# Designing a minibinder against a YafQ family toxin

The target is a type II toxin-antitoxin YafQ family toxin from Bacteroidota, possibly a single domain of it: MTPLRKSETETPLHTNLSTIFYQASAVKYRIETPASFTKALKRCLKRGLKYENFEYVVKMLAKSGNLPPKYRQHKLSGKYDGLWECHIQPDWLLIWRQDDEKLVLVMINTGSHSDLF

The starting binder has 83 residues and three helices: MKEKERDEREKAQLNMFIAIIYLEDMIENNPKISKKLYELIKKEFYKDLKEQLKKAKNKEDKKFLKRMKKIMDKAFKKYEKKQ

The target's site includes a helical stretch with Leu17, Ile20 and Phe21, a loop and strand running through Val27 and Ile31, and further helices bearing Lys42, Tyr51, Phe54 and Lys59. Every structure and binding outcome here is computed, not measured. Each candidate is built from and compared with the reference, the best design so far, initially the starting binder. Replacements are always in the binder.

## Leu14Tyr + Tyr22Ile + Ile41Tyr

Leu14 rests on target Thr33, and Ile41 on target Ile20 and Phe21. Tyr22 nestles among target Ser18, Phe21, Tyr22, Val27 and Ile31, hydrogen-bonding to the last one's backbone. Are these replacements predicted to help binding, hinder it, or neither?

They hinder it greatly, and no reliable placement emerges. Isoleucine lacks tyrosine's ring and hydroxyl, while the new tyrosines may crowd their surroundings.

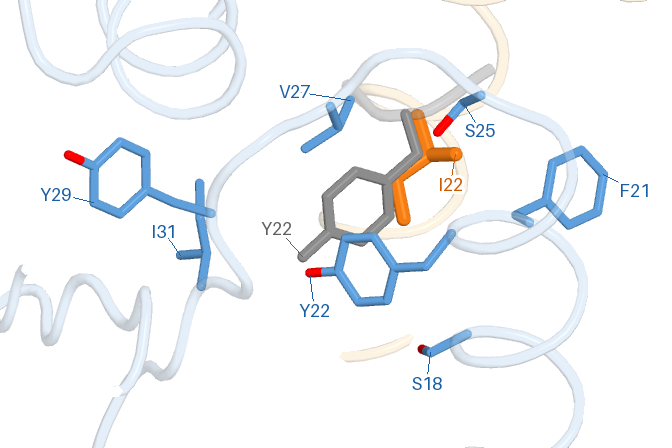
Tyr22Ile is shown near target Phe21, Val27 and Ile31, with the old side chain gray, the new one orange and target residues blue. Here and below, any dashes link polar atoms that lie close in one sampled model; the text counts only contacts that most of the models share.

## Glu10Lys + Tyr22Arg

Glu10 only grazes target Thr38 and Lys39, whereas Tyr22 lies against target Phe21 and its neighbors. Is this pair bad news for predicted binding?

Yes, very bad. The binder's position becomes uncertain, plausibly because arginine brings a charge into a largely nonpolar niche.

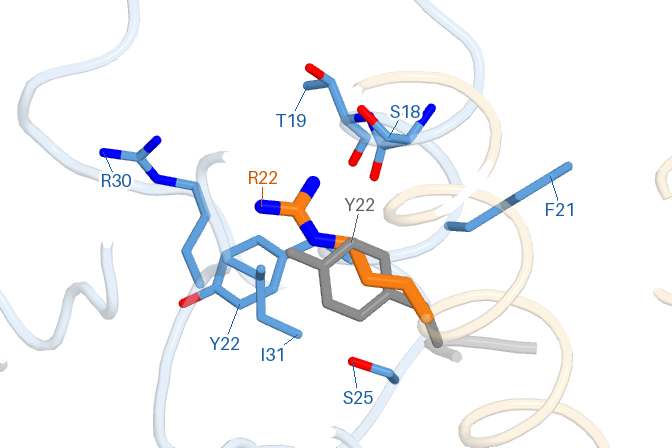
Tyr22Arg is overlaid on the reference's pose near target Phe21, Tyr22 and Ile31.

## Ile21Ala + Asp25Lys

Ile21 leans on target Val58 and Lys59. Asp25 meets target Ser25 and Val27 and hydrogen-bonds to the backbone of target Ala26. What affinity change is expected?

A large decrease, with no dependable docking. Alanine probably leaves a gap, and lysine cannot accept a backbone hydrogen bond as aspartate can.

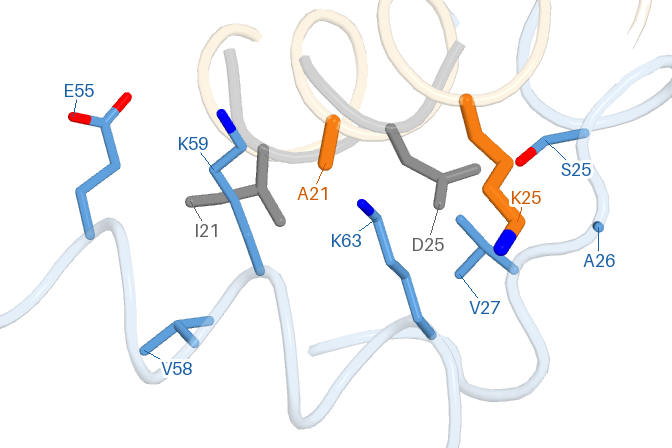
Ile21Ala and Asp25Lys appear with target Ala26, Val27, Val58 and Lys59.

## Arg6Ile + Phe17Ile + Ile71Met

Arg6 sits near a like charge, target Lys39. Phe17 touches target Tyr51 and Phe54, and Ile71 also meets that tyrosine. In what direction, if any, does predicted binding move?

It stays about level, so the reference stands. Ile6 makes no lasting contact, while Ile17 and Met71 both reach target Tyr51. Contact with target Phe54 is lost, perhaps offset by relief of the charge repulsion.

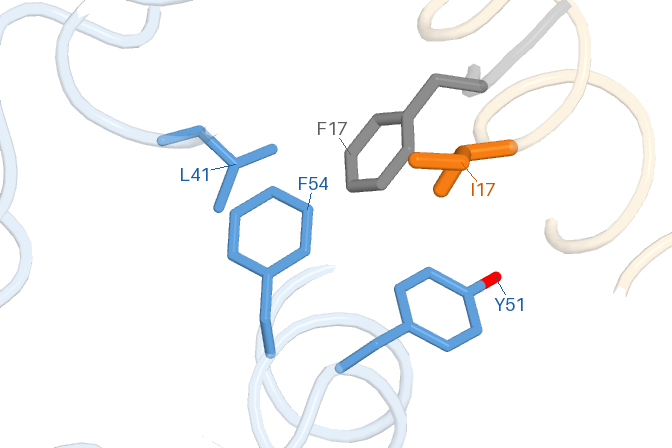
Phe17Ile is drawn with target Leu41, Tyr51 and Phe54.

## Ala19Asp + Tyr22Arg

Ala19 fits against target Leu17 and Phe21, and Tyr22 shares that phenylalanine. Is predicted binding up, down or flat?

Far down, and the complex cannot be modelled with confidence. Both replacements put charges against a hydrophobic surface, where shedding water is likely to be costly.

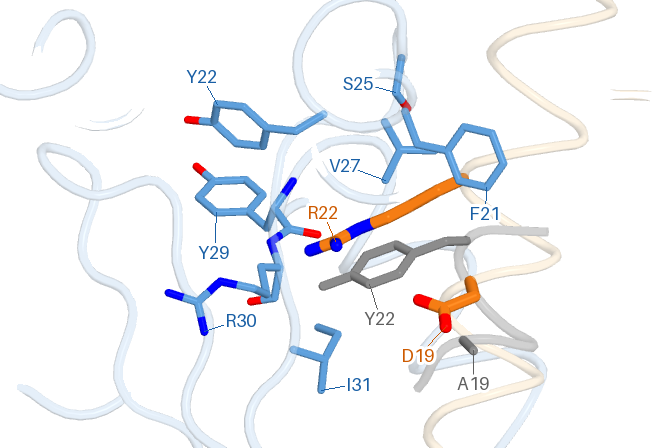
Ala19Asp and Tyr22Arg are shown with target Phe21, Tyr22, Val27 and Ile31.

## Leu14Asp + Glu44Asp

Leu14 contacts target Thr33, while Glu44, on the second helix, just brushes target Leu17. Is the predicted verdict a help, a hindrance, or neither?

A major hindrance, leaving no trustworthy pose. Trading a nonpolar contact for a carboxylate at 14 seems the likelier cause, though the shorter acid at 44 may contribute.

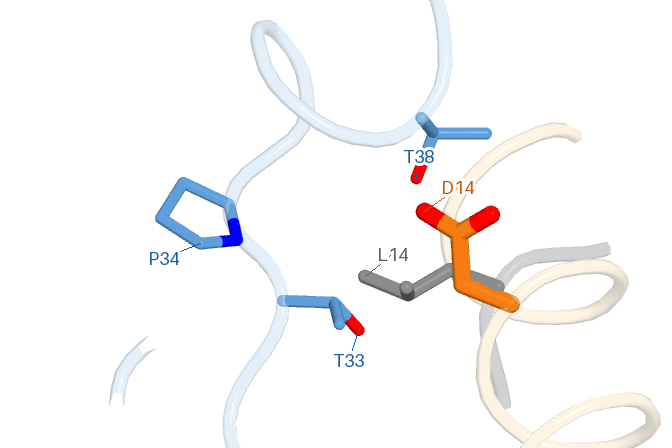
Leu14Asp is overlaid on the reference's pose beside target Thr33, Pro34 and Thr38.

## Asp25Arg + Leu37Phe + Glu44Asp

Asp25 hydrogen-bonds to the target loop at Ala26. Leu37 touches target Leu4, and Glu44 skims target Leu17. Is this set bad news for modelled binding?

Yes, plainly so, and the placement is uncertain. Like lysine, arginine at 25 cannot accept a hydrogen bond and may be repelled by target Lys63, although its effect is not isolated.

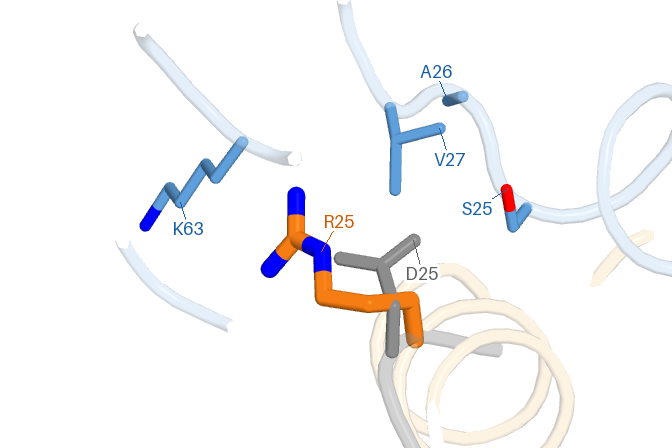
Asp25Arg appears with target Ser25, Ala26, Val27 and Lys63.

## Tyr22Lys + Glu60Trp

Tyr22 fills the niche between target Phe21 and Ile31, and Glu60, on the third helix, lies against target Lys46. How is affinity expected to change?

It falls sharply, with no convincing bound arrangement. Lysine probably substitutes poorly for the aromatic ring, and tryptophan removes an acid beside a positive target residue.

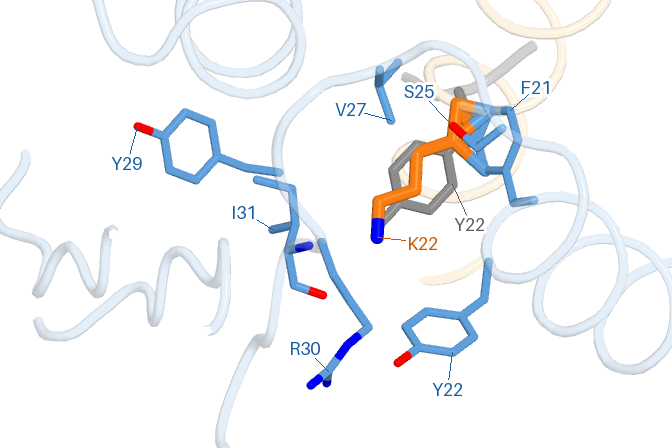
Tyr22Lys is drawn among target Phe21, Tyr22, Val27 and Ile31.

## Glu10His + Glu44Lys

Glu10 makes only glancing contact with target Thr38 and Lys39, as does Glu44 with target Leu17. Which way, if any, does predicted binding go?

Clearly upward, and this candidate becomes the reference. His10 settles against target Thr38, Lys44 lies along target Leu17 and Ile20, and the binder's unchanged Met16 gains contact with that leucine. Lysine's long hydrocarbon stem may cover the nonpolar patch while its charge stays in water, but the credit belongs to the pair.

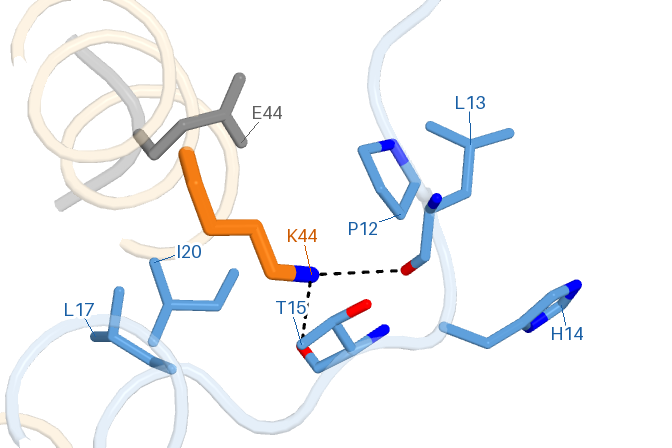
Glu44Lys is shown with target Thr15, Leu17 and Ile20.

## Leu37Val + Leu40Lys

In the new reference, Leu37 grazes target Ala24 and Leu40 rests on target Pro12. Up, down or flat for computed binding?

Essentially flat, so neither replacement is kept. Val37 has no persistent partner, Lys40 brushes target Leu13, and the binder's Ile21 loses touch with target Glu55. This edge of the interface apparently contributes little.

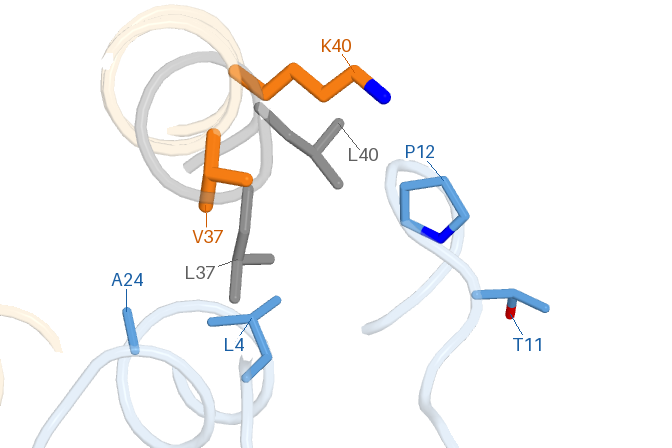
Leu37Val and Leu40Lys appear with target Leu4, Pro12 and Ala24.

## Lys11Asn + Asp25Ser + Asp48Asn

Lys11 skims target Thr33, Ala35 and Thr38, and Asp48 skims target Leu17. Asp25 lies along the target loop, now hydrogen-bonding to the backbone of both Ala26 and Val27. Do the replacements help predicted binding, hinder it, or neither?

They plainly hinder it. Ser25 only brushes target Val27, Asn11 grazes target Ala35, and Asn48 holds no contact. The binder's Leu14 also parts from target Phe37. Losing the loop hydrogen bonds is the most likely explanation.

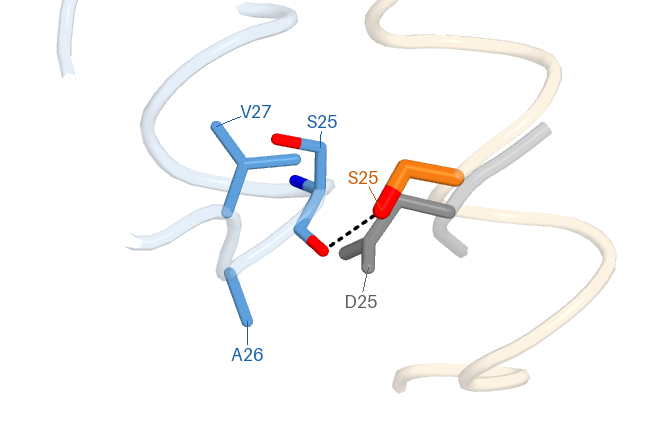
Asp25Ser is drawn beside target Ser25, Ala26 and Val27.

## Met16Phe + Asp48Tyr

Met16 lies against target Leu17, which Asp48 touches lightly. Is this pair bad news for predicted affinity?

Yes, it is clearly lower. Neither ring finds a stable partner. The binder's Ala19 gains target Ser18, but its Tyr22, Ile41 and Phe45 lose target Ser25, Ile20 and Leu17, respectively. Bulky, rigid side chains may disturb the fit around that leucine.

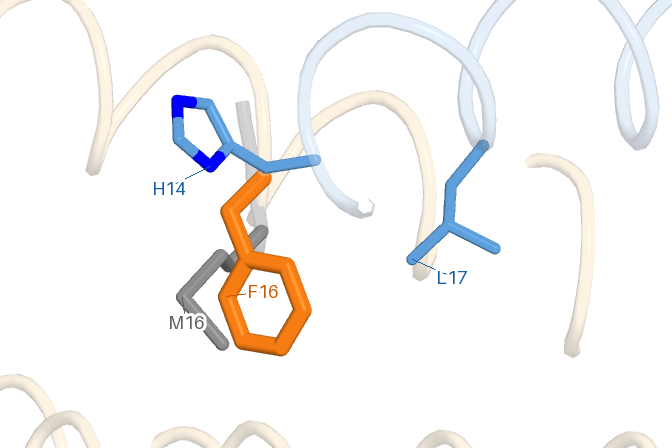
Met16Phe is shown with target His14 and Leu17.

## Ile41Arg + Phe45His + Met68Ile

Ile41 covers target Ile20 and Phe21, and Phe45 covers target Leu17 and Phe21. Met68 has no regular target contact. What is the expected change in affinity?

A steep decrease, with the docking left unresolved. Arginine and histidine probably make too polar a cover for this hydrophobic patch.

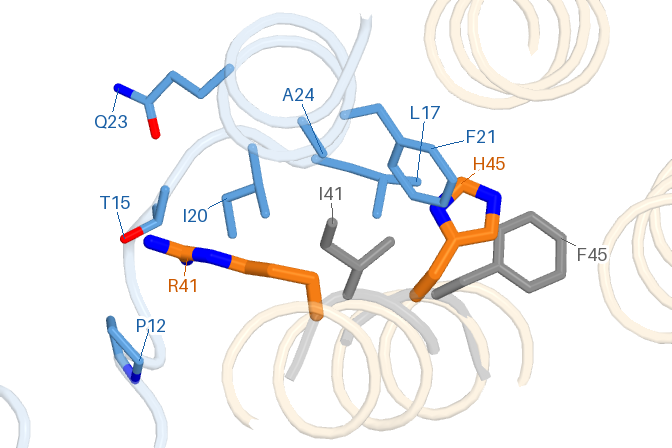
Ile41Arg and Phe45His are overlaid on the reference's pose near target Leu17, Ile20 and Phe21.

## Phe17Gln + Met26Val + Asp61Ala

Phe17 meets target Tyr51, Phe54 and Glu55. Met26 touches target Ala24 and Ser25, while Asp61 grazes target Lys42. Where, if anywhere, does modelled binding move?

Far downward, and no credible pose remains. Since an earlier candidate tolerated isoleucine at 17, glutamine's polarity is a better suspect than loss of the ring, though the other replacements may matter too.

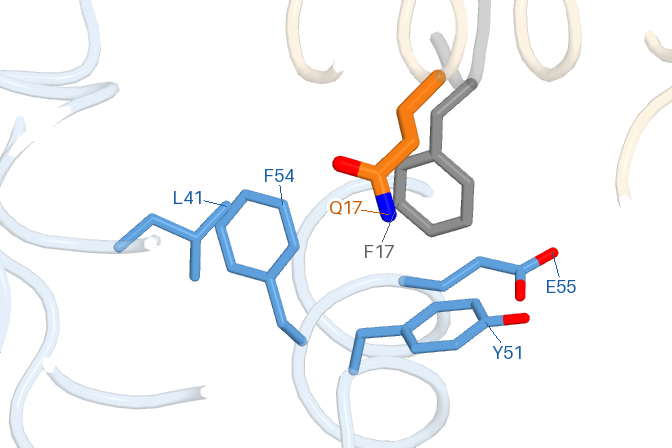
Phe17Gln is overlaid on the reference's pose beside target Tyr51, Phe54 and Glu55.

## Ile21Val + Asp25Ser + Met72Gln

Ile21 lies against target Glu55, Val58 and Lys59, Asp25 bonds to the target loop, and Met72 touches target Phe21. Is predicted binding up, down or flat?

Far down, and the binder docks differently. Val21 now meets target Leu41, Tyr51 and Phe54, Ser25 meets target Leu45 and Tyr51, and Gln72 has no settled partner. The new contacts probably reflect the loss of the original anchors more than a better fit.

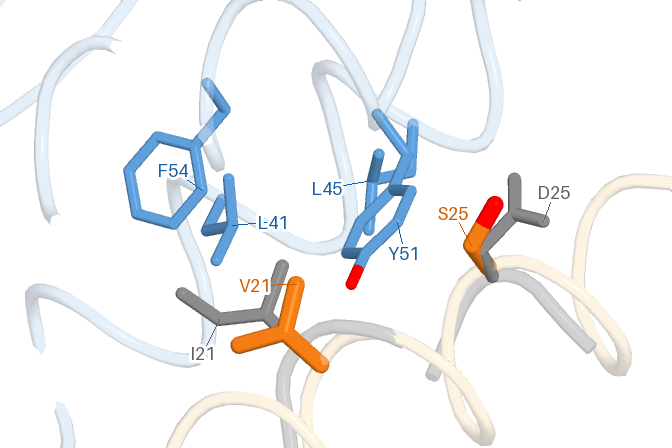
Ile21Val and Asp25Ser appear near target Leu41, Leu45, Tyr51 and Phe54, with the reference binder overlaid on the candidate's pose.

## Leu14Met + Met26Tyr + Asp48Glu

Leu14 contacts target Thr33, Phe37 and Thr38. Met26 rests on target Ala24 and Ser25, and Asp48 brushes target Leu17. Is this a predicted help, a hindrance, or neither?

A great help, making this candidate the reference. Met14 keeps both threonines and trades target Phe37 for Leu41, Tyr26 sits on target Ala24, and Glu48 presses against target Leu17. Elsewhere, the binder's Asp25 forms a salt bridge with target Lys63, and its Phe17 and Ala19 gain target Val58 and Ser18. Its Tyr22 loses some packing with target Ser25 and Ile31, and its Ile41 leaves target Ile20. The longer reach of methionine and glutamate may improve the seating, but no single replacement is isolated.

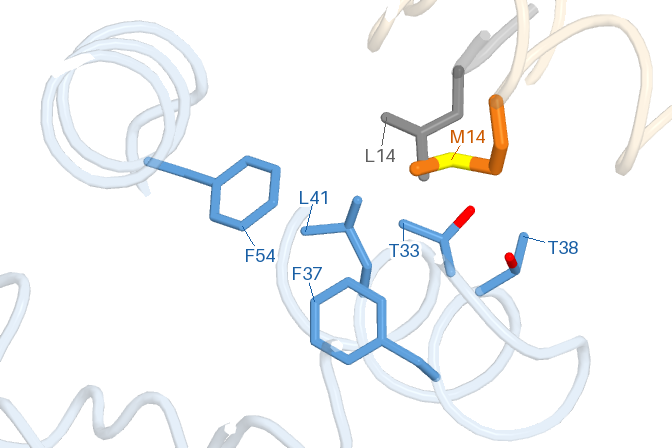
Leu14Met is drawn with target Thr33, Phe37, Thr38 and Leu41.

## Leu23His + Glu60Tyr + Asp61Ser

Leu23 rests on target Phe21, Glu60 grazes target Lys46, and Asp61 now forms a salt bridge with target Lys42. Is this set bad news for computed binding?

Yes, very much so, and the binder has no assured position. Histidine makes a hydrophobic contact more polar and serine cannot form the salt bridge, so either could be responsible.

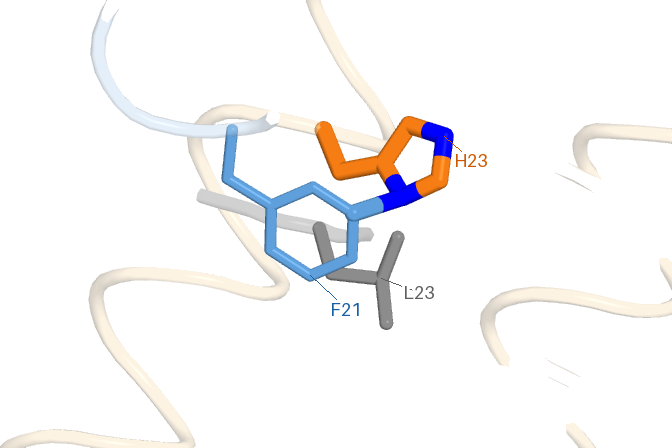
Leu23His is shown beside target Phe21.

## Ile21Ala + Leu23Asn + Glu48Ile

Ile21 touches target Ile31, Glu55, Val58 and Lys59. Leu23 contacts target Phe21, and Glu48 contacts target Leu17. What happens to expected affinity?

It drops greatly, with no reliable model of the complex. Shrinking 21 and making 23 polar probably weaken the first helix's nonpolar face, obscuring whatever Ile48 does.

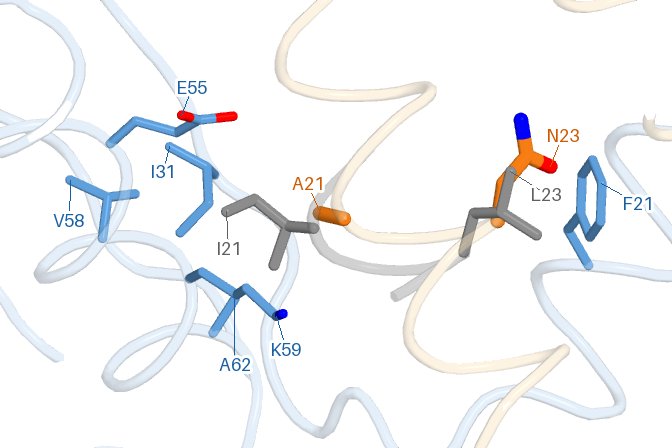
Ile21Ala and Leu23Asn appear with target Phe21, Ile31, Val58 and Lys59.

## Met14Leu + Tyr22Arg

Met14 meets target Thr33, Thr38 and Leu41. Tyr22 lies among target Ser18, Phe21, Tyr22 and Val27, still hydrogen-bonded to the backbone of target Ile31. In what direction, if any, does predicted binding shift?

Sharply downward, and the docking becomes uncertain. Leucine at 14 supported a bound pose in earlier references, so arginine at 22 is the stronger suspect.

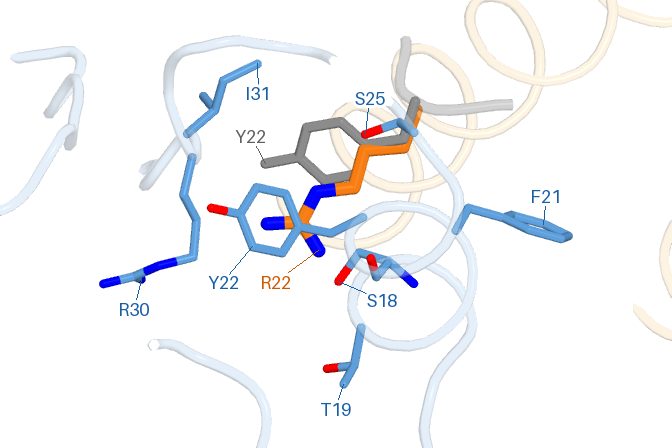
Tyr22Arg is overlaid on the reference's pose near target Ser18, Phe21, Tyr22 and Ile31.

## The resulting design

The best design overall carries Glu10His + Leu14Met + Met26Tyr + Glu44Lys + Asp48Glu. It is predicted to bind far better than the starting binder, and its interface is modelled with confidence.

Its sequence is: MKEKERDERHKAQMNMFIAIIYLEDYIENNPKISKKLYELIKKKFYKELKEQLKKAKNKEDKKFLKRMKKIMDKAFKKYEKKQ

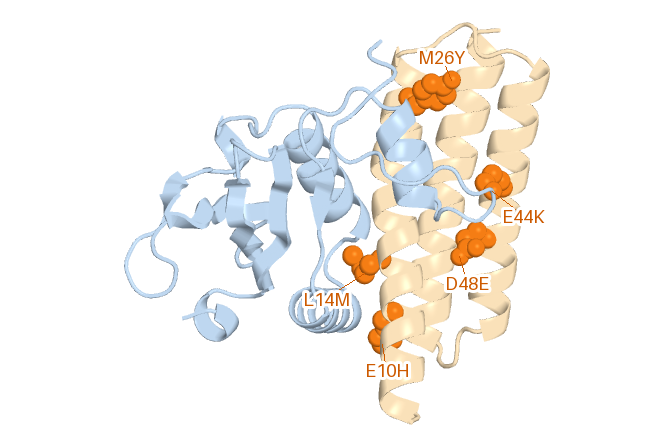
The whole final complex shows the target in pale blue and the binder in pale orange, with side chains that differ from the start as orange spheres.

## What this target wants from a binder

The predictions favor a first helix with a largely nonpolar face, although replacements always came in groups and individual roles are inferred. That face uses tyrosine at 22 to meet target Phe21 and the backbone of target Ile31, isoleucine at 21 against target Val58, and methionine at 14 reaching target Leu41. Position 17 suits a hydrophobic side chain beside target Tyr51. The binder's Ala19, Leu23 and Ile41 give nonpolar cover to the target's Leu17 and Phe21 patch, with long, flexible Lys44 and Glu48 at its edge. Histidine at 10 and tyrosine at 26 also accompany predicted gains.

Among polar contacts, the predictions favor aspartate at 25, which engages the backbone of target Ala26 and Val27 and the charge of target Lys63. The final model also pairs the binder's Glu24 and Glu28 with target Lys59, its Asp61 with target Lys42, and its Arg67 with target Glu52.

They disfavor replacing the binder's Tyr22 or Asp25, shrinking its Ile21, adding charge or polarity to the nonpolar face, and placing rings at 16 and 48 together. Positions 6, 37, 40 and 71 appear more forgiving, though only for some of the replacements tried.